# Shaping a nanobody against a DUF4440 protein

The target is a DUF4440 domain-containing protein from Colwelliaceae.

Target sequence: MNNAIDDNKSTPQQEILSLLIRWQEGVSAGNVDKICSLYAHDAALWGTFTTKQRITNPAIRTYFEELLTHQACSVHIIENYLRYFDNTAVCSGLYTFLLKDGDNEKSVAARFSITLHCRNGEWLIVEHHSSKC

Starting nanobody, numbered sequentially along the chain: QVQLVETGGGLVQAGGSLRLSCAASGNISNLLQMGWFRQAPGKQRELVAAIFRNGLALYADSVKGRFTISRDNTKGSVYLQMNSLKPEDTAVYYCAAFWRESLSHPKLYWGRGTQVTVSS

Modelled complex:
């Protein structure tokens, strides 16, 4: 669909899917700056690997720094369901973290719900909840 | 078990086109996300494109506008139409699929890969 339309124009769906791929690639590359840039200044995170809510940008950054102390960490979005409500969107689905430390590898599937808000033409994560399956 | 069989790789001149196909075997109702990754010599395997069961597609920035992914959920097949090929697209292309082993344990499966070579 989007390939048949004006190159200069992206839909909210395209922008949000692009954000999700940047989040996935940020985690998989261990790039905390890239990951954190996707979160709004007032975002809240309930991360997969903690019971502690992170409600400031530094707290969210610390969560990902701790997650990325594994020798390798990647994440693969498997299912998504995206809904729009004006300048707000909710994306829910399933992703799997692949964690490696030495010879130990494990896969952790998690259910997620991400709420996004469009601010000054930019979609940002304002709420992210993730729980292990 | 699930098997993924790729076809369509080969040698093509820059600017040309190729179409990759991948068929999954097994219980296709358990297939989730399918996609294509590629690996050039000396580089990490990277995502090229992925497509979800609902038809939504994701593309790496380097291929957006040139490649199109599609899937046939009834056949368990995924396709990659590659247009305007460049020498930097040269790589082994791998079909990948997530398969639901149980509600909590999706598993990633890989095909054997197919070589795509783009000559200048």

Every structure here is computed, and every binding outcome is inferred from those models rather than measured.

## CDR1 and CDR2 at the target's helix and strand

What does the binder mutation L56F do?

Prediction: It is predicted to weaken binding. Leu56 rests against target Leu17, on a helix, whereas the mutant has no reliable pose. The aromatic ring may be too bulky here.

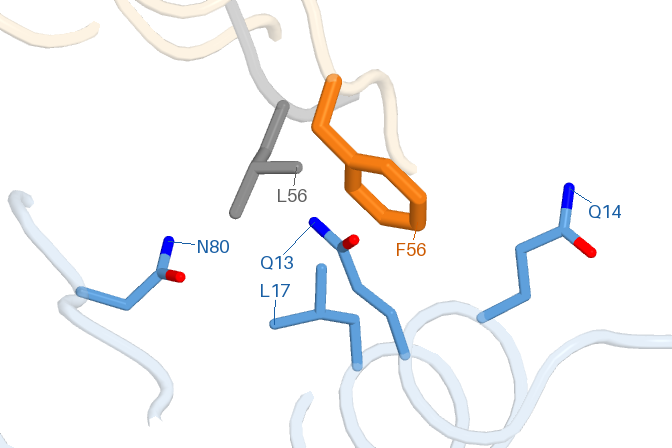
L56F, with the old side chain gray, the new one orange, and target Gln13, Gln14, Leu17 and Asn80 blue. The close-ups each come from a single predicted structure, whose polar contacts are dashed; the description keeps to bonds found in a majority of the models.

How does L32H in CDR1 fare?

Prediction: The predicted effect is negative. Leu32 lies against target Ile78, on a strand, and the mutant cannot be placed with confidence. Polar histidine probably suits that hydrophobic neighbor less well.

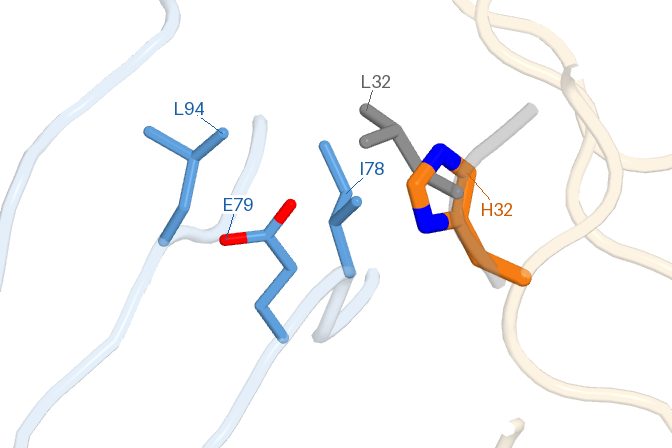
L32H beside target Ile78, Glu79 and Leu94.

What happens when Q33G, L56P, A57F and R100K are combined?

Prediction: Predicted affinity decreases. The mutations replace Gln33, which hydrogen-bonds to the target's Ile77 backbone, Arg100, which forms a salt bridge with target Glu79, and two residues near target Leu17. No dependable pose emerges, and no single mutation can be blamed.

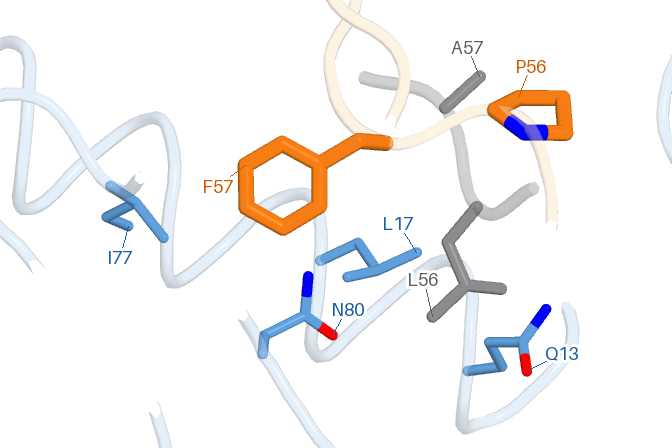
A57F and L56P laid onto the earlier pose, with target Gln13, Leu17, Ile77 and Asn80.

What about Q33E alone?

Prediction: It is predicted to be harmful, so the starting design remains the current lead. The mutant's placement is uncertain. Glutamate keeps glutamine's shape but cannot donate a hydrogen bond, which the target's Ile77 backbone may require.

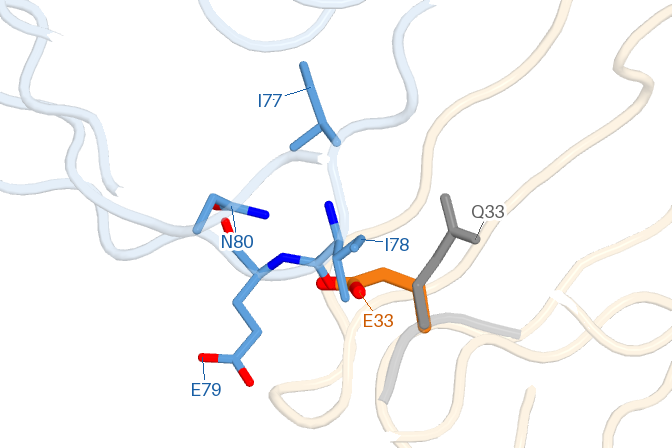
Q33E laid onto the earlier pose, with target Ile77 through Asn80.

## The hydrophobic patch and target Asn80

What does P106I do in CDR3?

Prediction: Predicted affinity increases greatly, and this mutant becomes the current lead. Pro106 touches target Ile78 and Ala109. Isoleucine also reaches Leu94 and Thr96, and its backbone hydrogen-bonds to target Ser107.

Nearby, binder Ser104 gains a backbone hydrogen bond with target Ala109, while binder His105 and Leu108 meet target Ser107 and Leu98, respectively. Isoleucine probably fills the patch better, and removing proline's ring may let the loop settle along the strands.

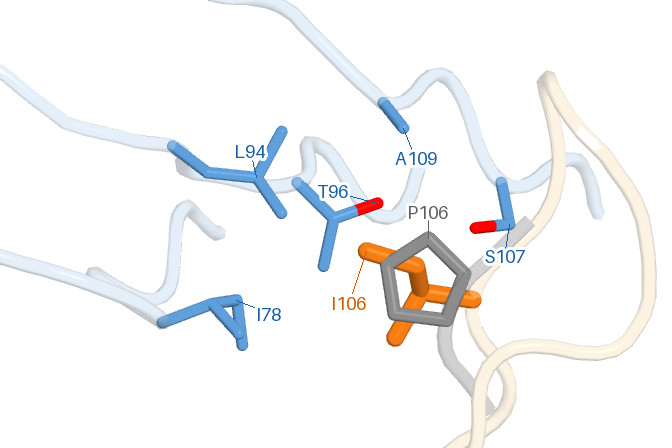
P106I among target Ile78, Leu94, Thr96, Ser107 and Ala109.

How does I106W compare?

Prediction: The predicted effect is strongly negative. Isoleucine's close fit gives way to a complex with no trustworthy pose. Tryptophan is also hydrophobic, but its double ring is probably too large for the space.

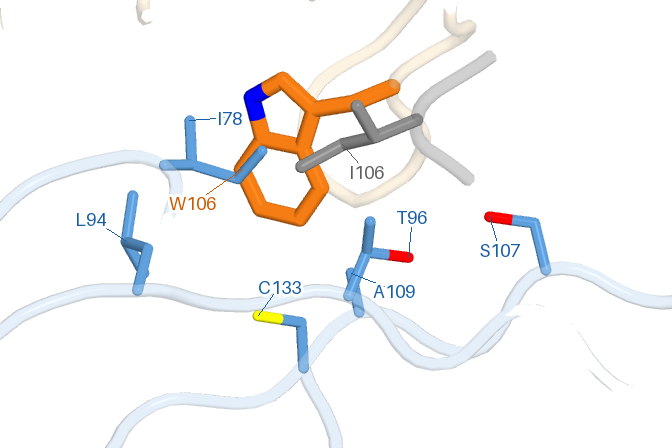
I106W with target Ile78, Leu94, Thr96, Ser107, Ala109 and Cys133.

What follows from L56Q in CDR2?

Prediction: It is predicted to strengthen binding greatly and joins the current lead. With Ile106 in place, Leu56 only grazes target Gln13 and Asn80. Glutamine lies against target Leu17 and Asn80 and hydrogen-bonds to the latter. Its flexible chain and neutral amide seem suited to this partly polar site.

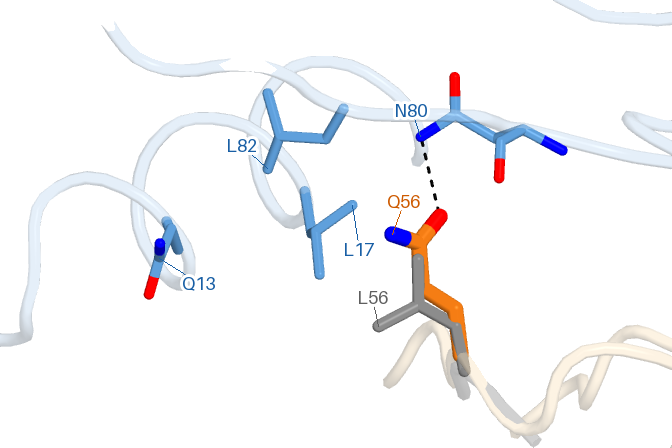
L56Q near target Gln13, Leu17, Asn80 and Leu82.

What is the effect of I106V?

Prediction: Predicted affinity decreases. Valine keeps the contact with target Thr96 and the backbone bond to Ser107, but no longer reaches Ile78, Leu94 or Ala109. Binder His105 also slips off target Ser107. Valine appears too short to fill the patch.

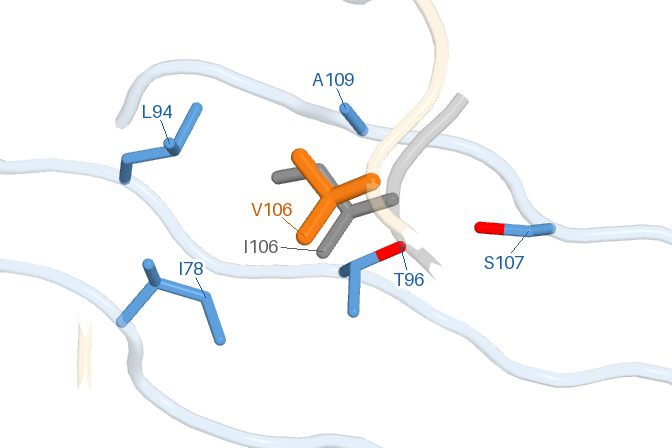
I106V among target Ile78, Leu94, Thr96, Ser107 and Ala109.

How do Q56E, L58F, F98Y and S104G act together?

Prediction: The set is predicted to be harmful. The binder adopts a different pose, in which residue 98 leaves target His76, Ile78 and Thr96 for Leu17 and Asn80. Binder Glu56 has no steady partner, Phe58 meets target Ile21 and Glu25, and Gly104 lacks the backbone bond to target Ala109. The shift cannot be traced to one mutation.

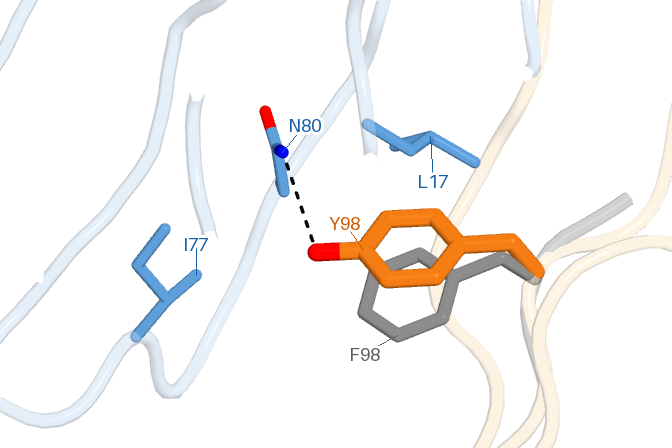
F98Y, with the old binder laid onto the new pose beside target Leu17, Ile77 and Asn80.

## CDR2 and CDR3 along the strands

What comes of F52L, L103M, S104Y and L108P?

Prediction: The predicted effect is positive, and all four enter the current lead. Leu52 covers target Ile77 through Asn80 as phenylalanine does, Met103 only brushes target Cys133, and Pro108 retains the contact with target Leu98. Tyr104 keeps the backbone bond to target Ala109 and adds packing against Cys133.

Binder His105 now hydrogen-bonds to target Ser107, and the backbone bond of Ile106 moves to target Thr96. A better-seated CDR3 may explain the gain, though no mutation is isolated.

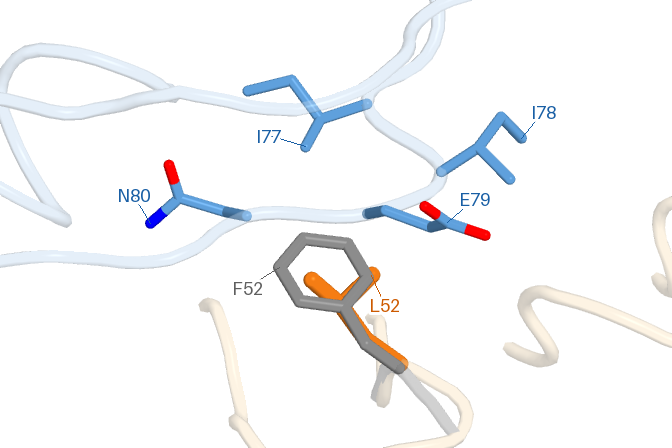
F52L against target Ile77, Ile78, Glu79 and Asn80.

What does M103P do?

Prediction: It is predicted to be harmless but brings no gain, so Met103 stays. Either residue only skims target Cys133, and nearby hydrogen bonds to target Ser107 rearrange. This side chain probably contributes little.

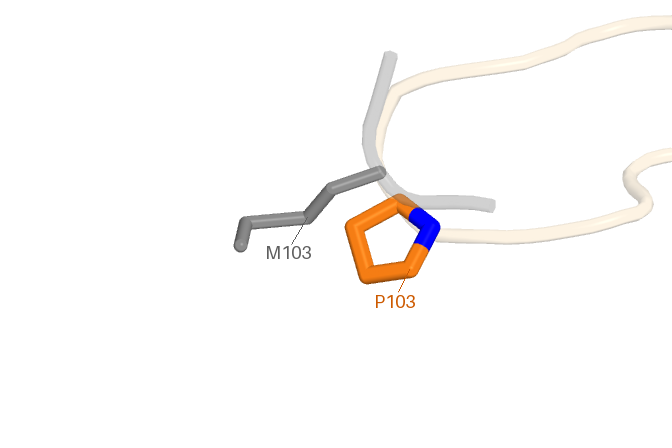
M103P, with no target residue close enough to be drawn.

How does I106T fare?

Prediction: It is predicted to weaken binding. Threonine's backbone bonds to target Ser107, but the packing against Ile78, Leu94, Thr96 and Ala109 disappears. Binder Tyr104 also loses its backbone bond to target Ala109. A small, polar side chain seems unable to anchor the loop as well.

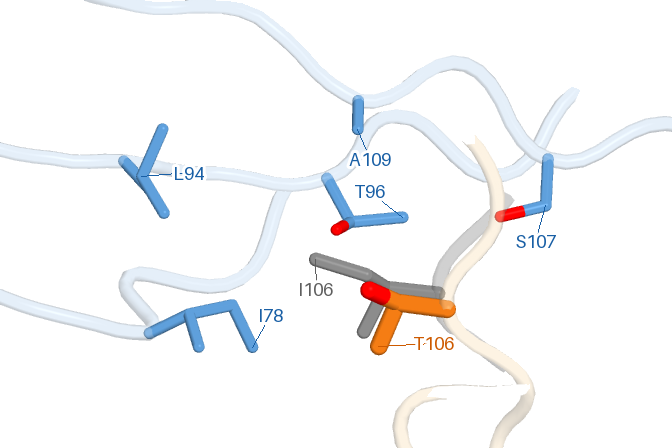
I106T among target Ile78, Leu94, Thr96, Ser107 and Ala109.

What results from L52F, L58I, H105Y and P108R?

Prediction: Predicted affinity decreases. Arg108 gains a salt bridge with target Glu105 and a hydrogen bond to His76, and Phe52 keeps the same partners. However, Ile58 loses target Leu17 and Ile77, Tyr105 touches target Ser107 without hydrogen bonding, and Tyr104 loses its backbone bond. The losses may outweigh the new bonds, but the individual effects are unresolved.

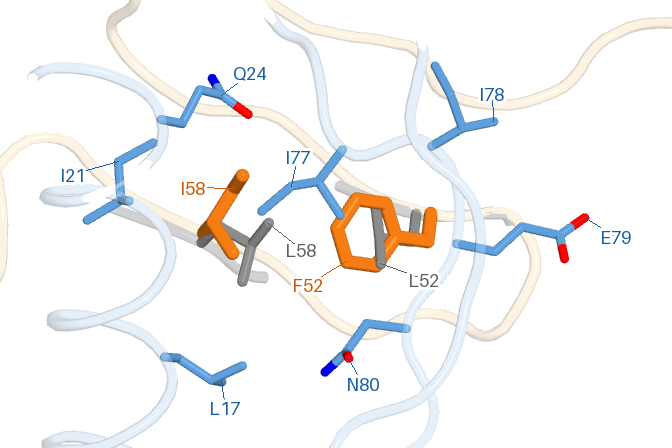
L52F and L58I with target Leu17, Ile21, Gln24 and Ile77 through Asn80.

## The surface around target His76

What is the effect of F98L in CDR3?

Prediction: It is predicted to be very harmful. Phe98 spans target His76, Ile78 and Thr96, whereas leucine reaches only His76. Binder Gln33, Phe37 and Asn54 also lose contacts, although Asp61 gains a hydrogen bond to target Ser18. The broad ring probably helps seat the surrounding interface.

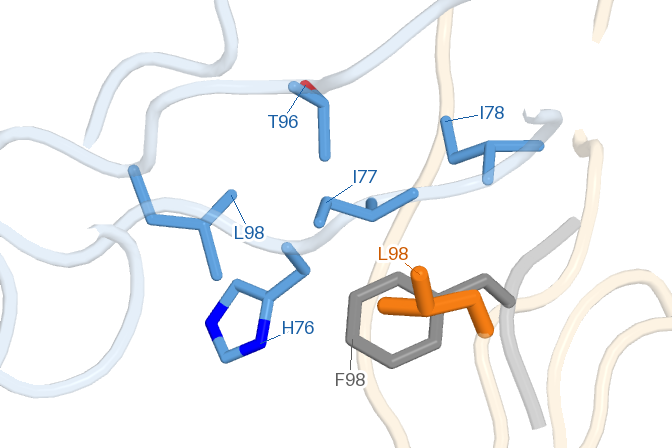
F98L beside target His76, Ile77, Ile78, Thr96 and Leu98.

What about F98Q?

Prediction: Predicted affinity decreases sharply, and the model finds no convincing pose. A flexible, polar amide is probably a poor substitute for a flat, hydrophobic ring over target Ile78.

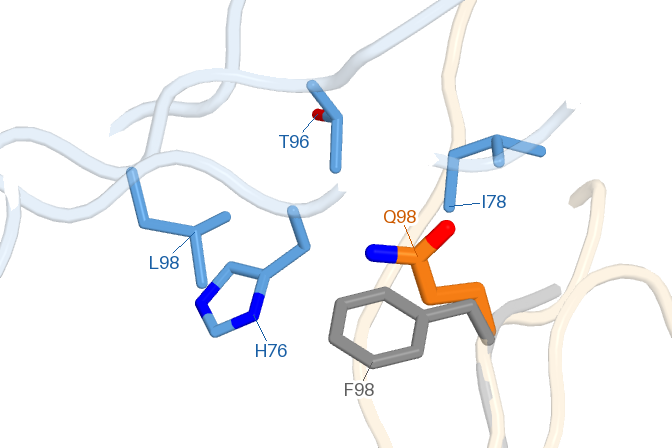
F98Q laid onto the earlier pose, with target His76, Ile78, Thr96 and Leu98.

## The rim and the strand backbone

How does Y59W in CDR2 compare with the current lead?

Prediction: Predicted affinity is about the same, and Tyr59 stays. Tyrosine makes only glancing contact with target Ile21, while tryptophan rests on Ile5, near the target's N-terminus. That peripheral contact seems to add little.

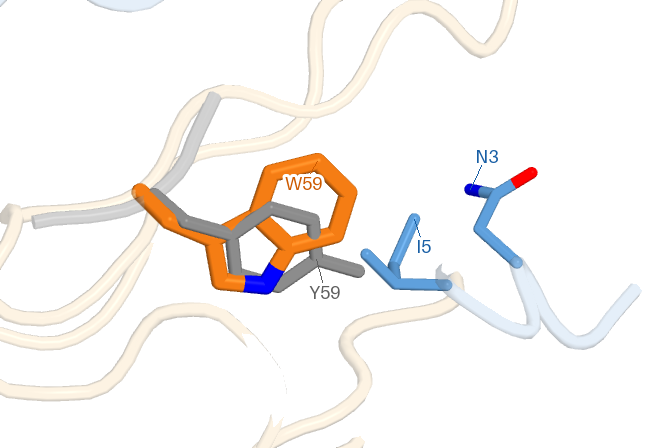
Y59W near target Asn3 and Ile5.

What does Q33T do in CDR1?

Prediction: The predicted effect is neutral, so Gln33 stays. Threonine still touches target Ile78 and hydrogen-bonds to the backbone of both Ile77 and Ile78, while binder Asn54 loses its bond to target Asn80. Threonine and glutamine can both donate a hydrogen bond, which may be why they fare better than glutamate.

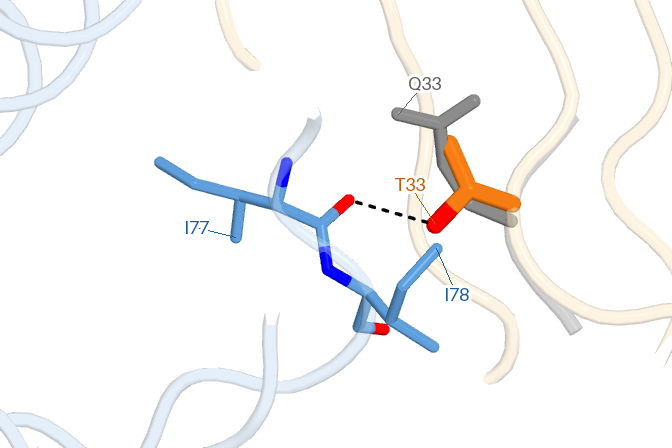
Q33T beside target Ile77 and Ile78.

## The whole interface

The best design carries F52L, L56Q, L103M, S104Y, P106I and L108P. Its interface is modelled with confidence, and it is predicted to bind far more strongly than the starting nanobody.

Final sequence: QVQLVETGGGLVQAGGSLRLSCAASGNISNLLQMGWFRQAPGKQRELVAAILRNGQALYADSVKGRFTISRDNTKGSVYLQMNSLKPEDTAVYYCAAFWRESMYHIKPYWGRGTQVTVSS

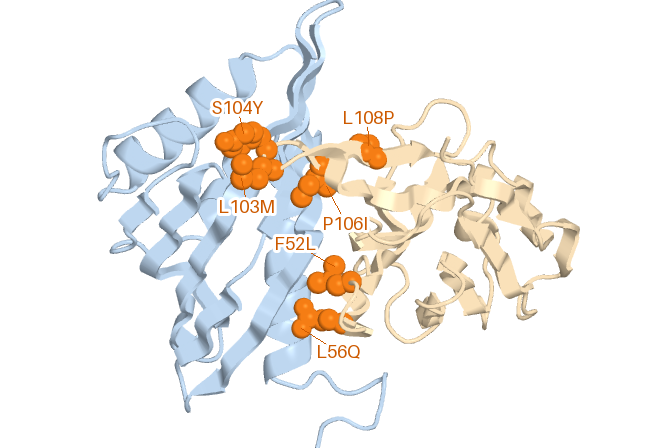
The final complex, with the target pale blue, the binder pale orange and side chains that differ from the start as orange spheres.

The predictions favor a binder that covers the surface around target Ile78 with well-sized hydrophobic side chains: isoleucine at 106, phenylalanine at 98 and leucine at 32. Beside these, they favor neutral hydrogen-bonding groups, with glutamine at 56 facing target Asn80 and glutamine or threonine at 33 facing the strand backbone. CDR3 hydrogen bonds to target Thr96, Ser107 and Ala109 accompany the best result, while binder positions 59 and 103 tolerate the mutations tried.

The predictions argue against smaller or much larger residues at binder position 106, losing the ring at 98, histidine at 32, glutamate at 33 and phenylalanine at 56.